A nanobody modelled against a GST N-terminal domain-containing protein

The starting design was a 119-residue nanobody that sat with its CDR3 loop across a largely hydrophobic site on the target, a GST N-terminal domain-containing protein. All structures were computed, and every statement about binding is a prediction from a modelled interface, not a measurement.

Target sequence: MTTSQGKLKLWTAKNTFVNPSRLRLMMLEKGILDQYEEVYIDMIEKGDQKSWRHTKRNPWGETPSLELPDGSILSETTAIARYMDSMHEGRKFMGESVLEQALDQQWDQRIWHQALGPELELTYNPRWGEHCRKEALATAAMLDRHLSDGRKWVLDGEEPTFCDTTLCVAIYLGKFGPMHTDLALRFEYLDKYWQRWQGRDSFKRNYADGGELEELAYLKNVQ

Starting nanobody: QVQLVESGGGLVQAGGSLRLSCGASGTSVSKLVVGWYRQASGKQRELVASIYLDGTTLYADSVKGRFTISRDNAKNTVYLQMNSLKPEDTAVYYCKADLVLGLGFLFYWGQGTQVTVSS

This is the structural model for those sequences.
């Protein structure tokens, strides 16, 4: 059941990519990052992700993707997360009970489709930007109200769950991505939530301690 | 490897003009979202203007009507034309390029160029 014979390969990308970051935050929160061999893919236009060699291993060409013990590829971030959450002892990051798992998935999908998705659309289609910006800000307002009852995380536990990685990345993209939506700027409880993320070791390791811009500057020298 | 080199900064009298250039290498500037940012002493870096893949532009309210961002694909360069300069425009100006790839981006900063507006 262990990876003691050799680490499974995880094909991934730098922390400015949405799905690699969601998964890496979970892996860091669970303390399992070092049990996988991360293989970083050059995501530039001629990048390895769409190369003949990577496409043969993963026909969809997406990151992250996990090489399983039988040599086959497991793709889709949430599927990989579920596999990893099940394969390692300790806290279940995607929820302990059936209901918690369902609620985590509900919030993950809601945040993805109503905050993160609109931010990504702004990146490609700035002409449609006003609608997308309004949608992301409306979702931020709803999340702010949800967080206003004293809870620390979306599911009201002491620790984040997988949907919290999606919200973290959505806020990150809004602050540091090309469209500058800054979902937390106008919302008291969402801003406190963002500050709470920044105090966590997982966040610091994924995005660098107190130097979010400095870590981004490091990433500008893409190989 | 994407690299950015700013030029065109300097000392200018209030009311004057400067044109900043951000020369890109390693990829076509037509594939980049390029923004100009500035950082005055003791302040946070702030967005001044951006130009997107489709040519759409965005300006900070403080520079609207005075500054113009433009892109010259043949020279692989983005410009910031700064007119009617004020002492409060004094700052180090940086260009940032974002290479948008699927569900993420890569970004690059230039080293900065100083603009000083004397009264």
């Amino acid at each position: 059941m262990t990876t003691s014979q050799g680490k499974l390969k995880l094909w991934t990308a730098k922390n400015t990519f949405v799905n690699p970051s969601r998964l890496r935050l979970m892996m860091l929160e669970k303390g399992i990052l070092d049990q996988y061999e991360e293989v970083y893919i050059d995501m530039i236009e001629k990048g390895d992700q769409k190369s003949w060699r990577h496409t043969k291993r993963n026909p969809w060409g997406e990151t992250p993707s996990l090489e399983l013990p039988d040599g086959s590829i497991l793709s889709e971030t949430t599927a990989i997360a579920r596999y990893m959450d099940s394969m390692h002892e300790g806290r279940k990051f995607m929820g302990e009970s059936v209901l918690e798992q369902a609620l985590d998935q509900q919030w993950d999908q809601r945040i993805w489709h109503q905050a993160l998705g609109p931010e990504l659309e702004l990146t490609y289609n700035p002409r449609w930007g006003e609608h997308c910006r309004k949608e992301a800000l409306a979702t931020a307002a709803m999340l702010d109200r949800h967080l206003s009852d004293g809870r620390k995380w979306v599911l009201d536990g002491e620790e984040p769950t997988f949907c919290d990685t999606t919200l973290c990345v959505a806020i990150y993209l809004g602050k540091f991505g090309p469209m500058h939506t800054d979902l937390a700027l106008r919302f008291e409880y969402l801003d406190k939530y963002w500050q709470r993320w920044q105090g966590r070791d997982s966040f610091k390791r994924n995005y660098a301690d107190g130097g979010e811009l400095e870590e981004l500057a490091y990433l500008k020298n893409v190989q | 490897q994407v690299q950015l080199v700013e030029s065109g900064g300097g000392l200018v009298q209030a009311g004057g003009s400067l044109r900043l250039s951000c020369g890109a290498s390693g990829t076509s500037v037509s594939k980049l979202v390029v923004g100009w940012y500035r950082q005055a002493s003791g302040k946070q870096r702030e967005l001044v203007a951006s130009i997107y893949l489709d040519g759409t532009t965005l300006y900070a309210d403080s520079v609207k009507g005075r500054f113009t961002i433009s892109r010259d694909n043949a020279k692989n360069t983005v410009y910031l034309q700064m007119n009617s300069l004020k002492p409060e425009d004094t700052a180090v100006y940086y260009c940032k390029a974002d290479l948008v790839l699927g569900l993420g981006f890569l970004f690059y900063w230039g080293q900065g160029t100083q603009v000083t507006v004397s009264s």

Residues are numbered sequentially along each chain, not by an antibody scheme. CDR3 lay against target Thr16 to Val18, Met43 and Ile44, the helical residues Trp112, Leu120, Thr123 and Tyr124, and the stretch from Leu173 to Pro178. CDR1, CDR2 and the framework covered target Pro126 and Pro178 to His180. Each substitution was made on the best design so far, called the working design.

Methionine in place of Leu103, in CDR3, weakened the modelled interaction. The leucine had packed against target Trp112 and Leu120 while its backbone hydrogen-bonded to that of Val18. The variant could not be placed with confidence, which suggests that this spot suits a branched side chain better than a longer, flexible one.

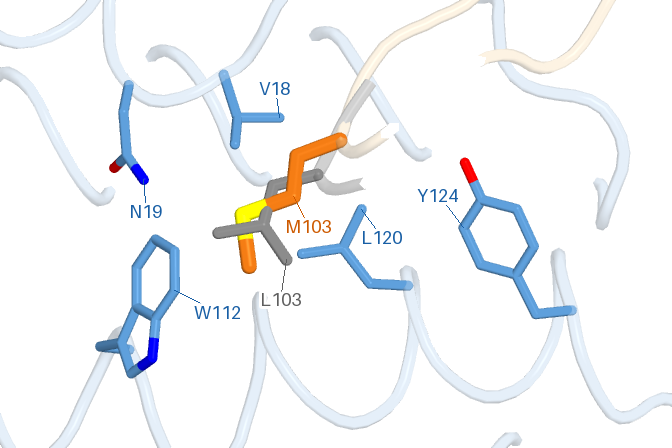
Methionine in place of Leu103 near target Val18, Trp112 and Leu120, with the old side chain gray, the new one orange and target residues blue. The close-ups each come from a single predicted structure, whose polar contacts are dashed; the discussion ignores those that don't recur across predictions.

Leucine in place of Tyr52, in CDR2, came out ahead in the prediction. The tyrosine had contacted target Pro126 and Met179 and hydrogen-bonded to the backbone of Pro178. Leucine kept only the Met179 contact, but the pose shifted and binder Val100 reached target Pro178. The smaller side chain may have let the nanobody settle more favorably. This became the working design.

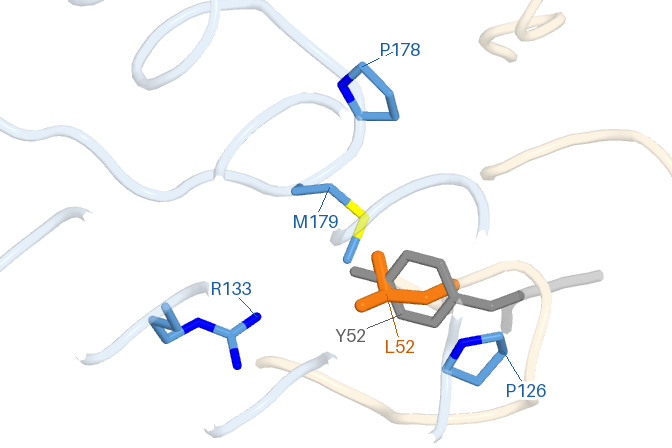
Leucine in place of Tyr52, with target Pro126, Pro178 and Met179.

Alanine in place of Leu58, also in CDR2, gave a poorer predicted binder. The leucine had only grazed target Met179, yet without it no reliable pose emerged. So light a contact does not readily explain the result.

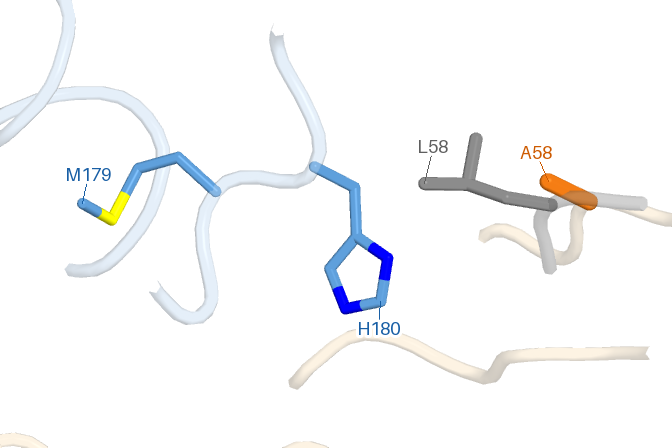
Alanine in place of Leu58, with target Met179 and His180.

With proline in place of Val100, in CDR3, the modelled interaction grew stronger. Proline kept the valine's packing on target Thr123 and Tyr124 but not on Pro178, and as the pose shifted, binder Leu106 left target Lys14. The contacts do not account for the gain; proline may have stiffened the loop in a suitable shape. It was carried forward alongside Leu52.

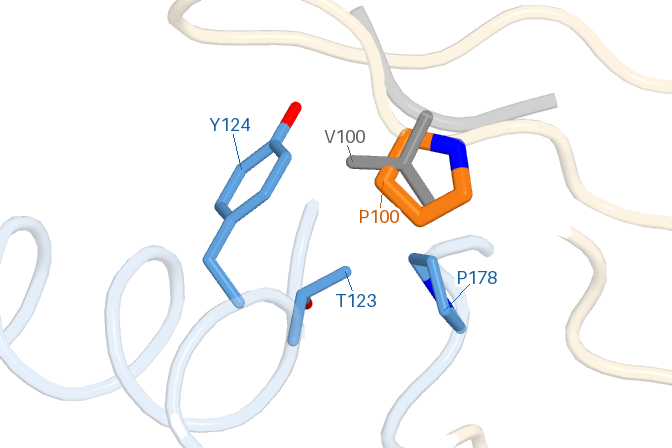
Proline in place of Val100, with target Thr123, Tyr124 and Pro178.

The design with tyrosine in place of Phe107, in CDR3, outperformed the working design in silico. The phenylalanine had lain against target Thr16, Glu212 and Glu215. Tyrosine retained only Thr16, and binder Leu101 lost target Ile44. A hydroxyl may suit this acidic edge better than a bare ring, although no new bond appeared at this stage. Tyr107 joined the working design.

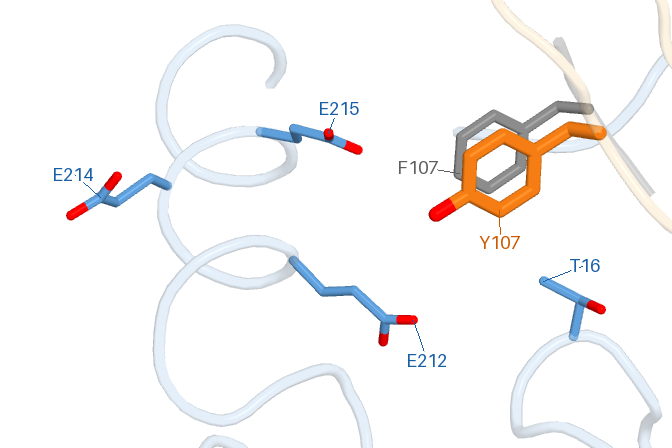
Tyrosine in place of Phe107, with target Thr16, Glu212, Glu214 and Glu215.

Threonine in place of Ser50, in CDR2, was predicted to be harmful. The serine's hydrogen bond to target His180 gave way to simple packing. Binder Pro100 gained target Pro178, but three contacts that the working design had by then were lost: binder Leu52 with target Pro126, Asp54 with the target's Arg127 backbone, and Leu106 with target Ile44. The added methyl probably turned the hydroxyl away and nudged CDR2.

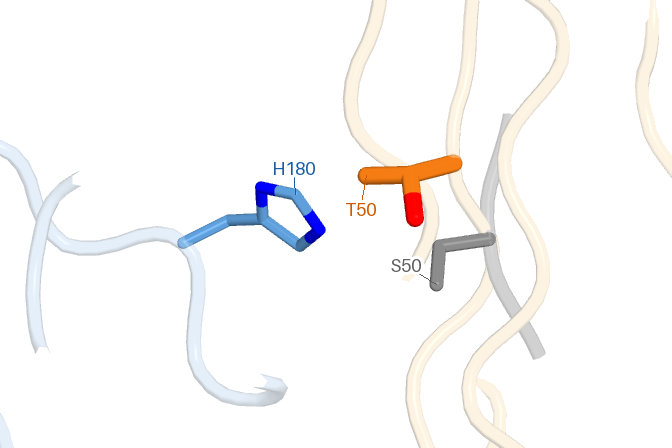
Threonine in place of Ser50, with target His180.

Methionine in place of Lys96, at the base of CDR3, fell far behind in the prediction. The lysine had hydrogen-bonded to the backbone of target Phe176, and the variant had no dependable pose. Methionine has a similar reach but no amino group, so the lost bond or charge was the likely cause.

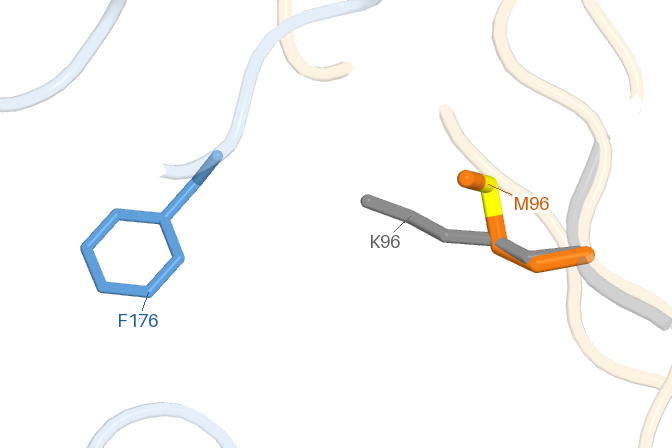
Methionine in place of Lys96, laid onto the earlier design's pose, with target Phe176.

Aspartate in place of Tyr108, at the other end of CDR3, made a much poorer predicted binder. The tyrosine had merely brushed target Ile44, but the variant's placement became uncertain. The ring may have supported the loop, or a negative charge may have been unwelcome near target Glu215.

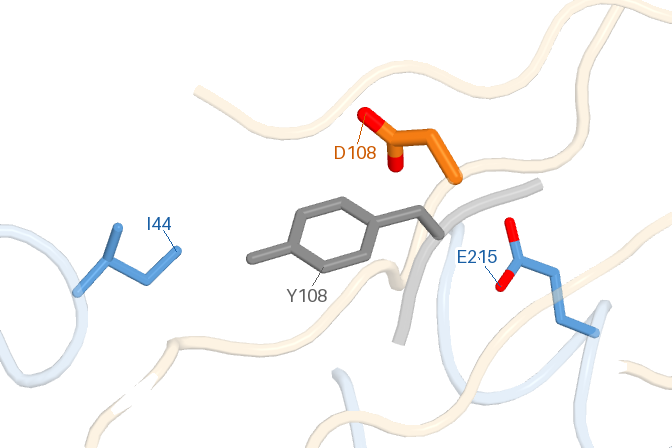
Aspartate in place of Tyr108, laid onto the earlier design's pose, with target Ile44 and Glu215.

The design carrying valine in place of Thr56, in CDR2, underperformed in silico. A faint contact with target Pro126 was exchanged for an equally faint one with Arg133. Binder Phe105 gained target Phe176, while binder Leu52 and Asp54 lost their hold on target Pro126 and Arg127. Since the two side chains are similar in shape, the threonine hydroxyl may have helped position CDR2.

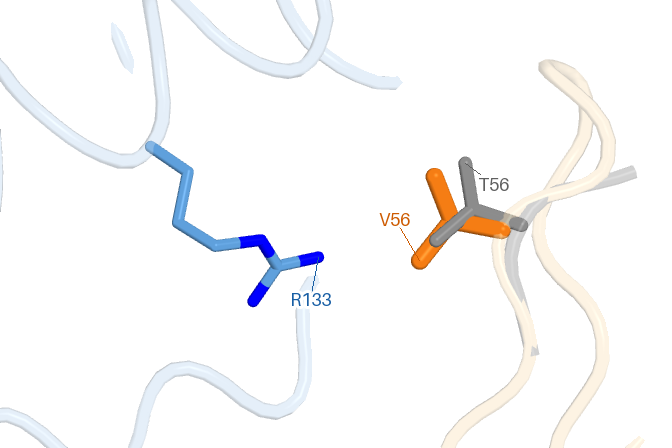
Valine in place of Thr56, with the old binder laid onto the new pose, beside target Arg133.

Lysine in place of Asp98, in CDR3, left the modelled interaction weaker. Where the aspartate had packed on target Pro178, lysine hydrogen-bonded to the Phe176 backbone and formed a salt bridge with Glu215. Binder Pro100 and Phe105 gained target Pro178 and Phe176, respectively. However, binder Leu47 left target His180, and Leu52 and Asp54 both left target Pro126. The new bonds apparently did not repay that lost packing.

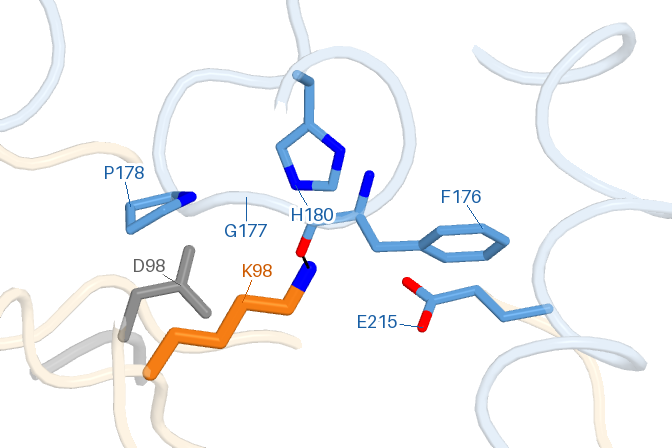
Lysine in place of Asp98, with target Phe176, Pro178, His180 and Glu215.

Arginine in place of Gly104, in CDR3, was predicted to be very harmful. The glycine had sat in light contact with target Thr16, Phe17, Leu120 and Tyr124, and the variant yielded no trustworthy pose. There was probably no room for a long, charged side chain.

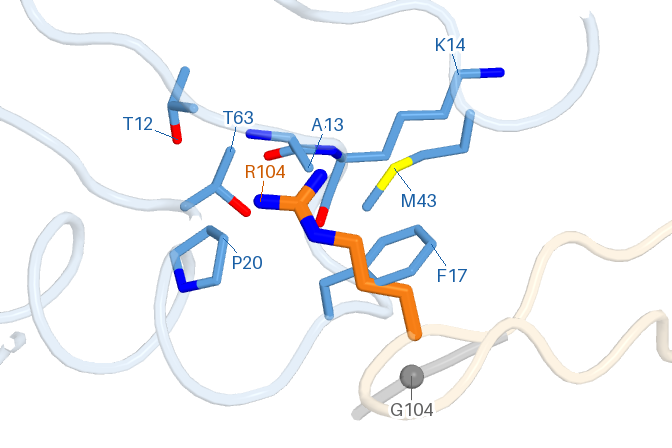
Arginine in place of Gly104, laid onto the earlier design's pose, with target Lys14, Phe17, Pro20 and Met43.

Tyrosine in place of Gly104 came out far behind in the prediction. It too could not be positioned reliably. Because a neutral ring fared like a charged chain, the problem was more likely bulk, or the loss of a backbone shape that glycine permits, than charge.

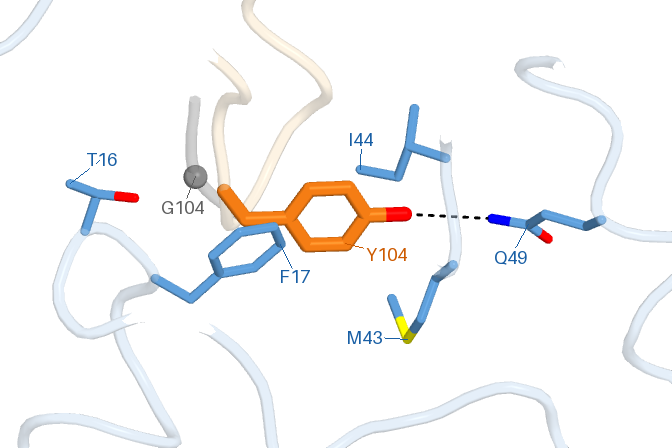
Tyrosine in place of Gly104, with target Thr16, Phe17, Met43 and Ile44.

Phenylalanine in place of Tyr108 was predicted to be harmless, with about the same result as the working design. The marginal contact with target Ile44 faded, and binder Phe105 gained target Phe176. Set beside the aspartate design, this suggested that the hydroxyl was dispensable as long as an uncharged ring remained. Tyr108 was retained.

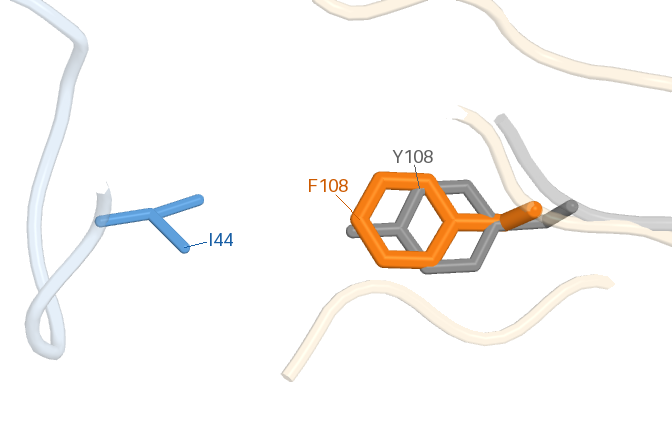
Phenylalanine in place of Tyr108, with target Ile44.

With valine in place of Leu53, in CDR2, the modelled interaction became much weaker. The leucine had packed on target Tyr124, whereas valine made no lasting contact. The pose shifted, bringing binder Phe105 to target Phe176 and Leu106 to target Lys14 but breaking the bond from binder Asp54 to target Arg127. Valine was probably too short to reach Tyr124.

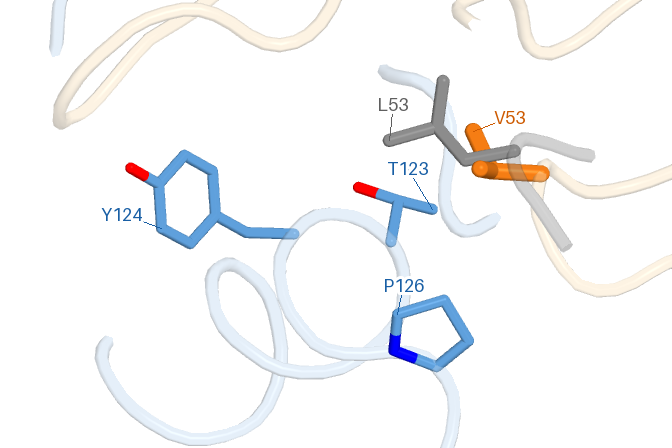
Valine in place of Leu53, with target Thr123, Tyr124 and Pro126.

Tryptophan in place of Asp98 produced a better predicted binder and was kept. It preserved the aspartate's contact with target Pro178, added packing on Gly177 and His180, and hydrogen-bonded to the Phe176 backbone. Lysine had also removed the negative charge and made that bond, so the advantage probably lay in the broad ring covering the target loop without displacing other contacts.

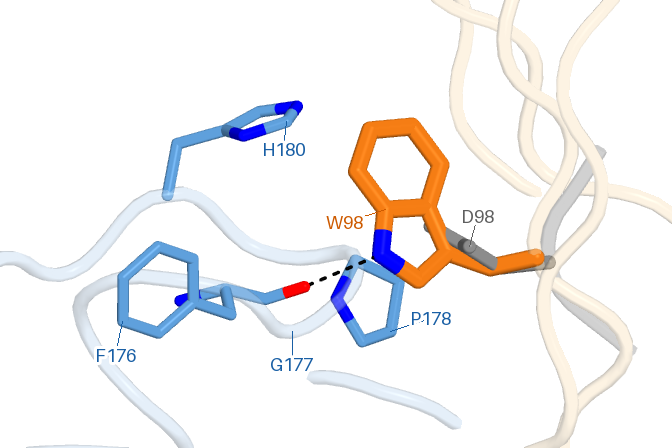
Tryptophan in place of Asp98, with target Phe176, Gly177, Pro178 and His180.

The best design overall therefore carried Leu52, Trp98, Pro100 and Tyr107. It was a far better predicted binder than the start, with a confidently modelled interface in which Tyr107 now hydrogen-bonded to the backbone of target Glu214.

Final nanobody: QVQLVESGGGLVQAGGSLRLSCGASGTSVSKLVVGWYRQASGKQRELVASILLDGTTLYADSVKGRFTISRDNAKNTVYLQMNSLKPEDTAVYYCKAWLPLGLGFLYYWGQGTQVTVSS

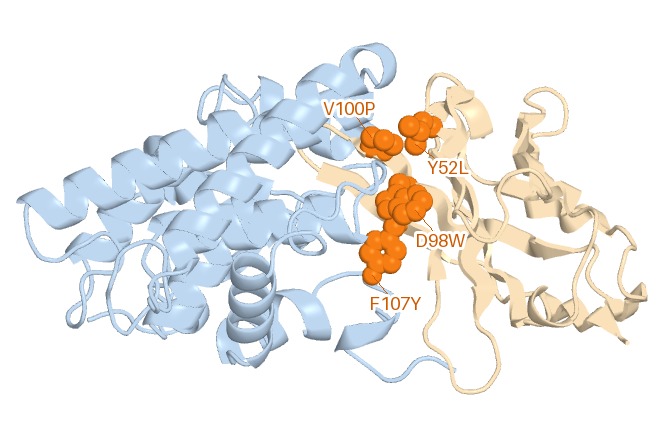
The final complex, with the target pale blue, the binder pale orange and the side chains that differ from the start as orange spheres.

For this target, the predictions favored a hydrophobic CDR3 secured by backbone hydrogen bonds to target Thr16, Val18 and Tyr124. Within that loop they favored proline at 100, leucine at 103 against target Trp112 and Leu120, glycine at 104 and tyrosine at 107; the untested Leu101, Phe105 and Leu106 supplied further packing. Its base did best with lysine at 96, an aromatic ring at 108, and tryptophan at 98 across target Phe176 to His180. In CDR2, the preferences were serine at 50 for target His180, leucines at 52, 53 and 58, and threonine at 56. The predictions argued against bulk at binder position 104, aspartate at 108, methionine at 96 or 103, shortening Leu53 or Leu58, and gaining a salt bridge at the expense of packing on target Pro126 and His180.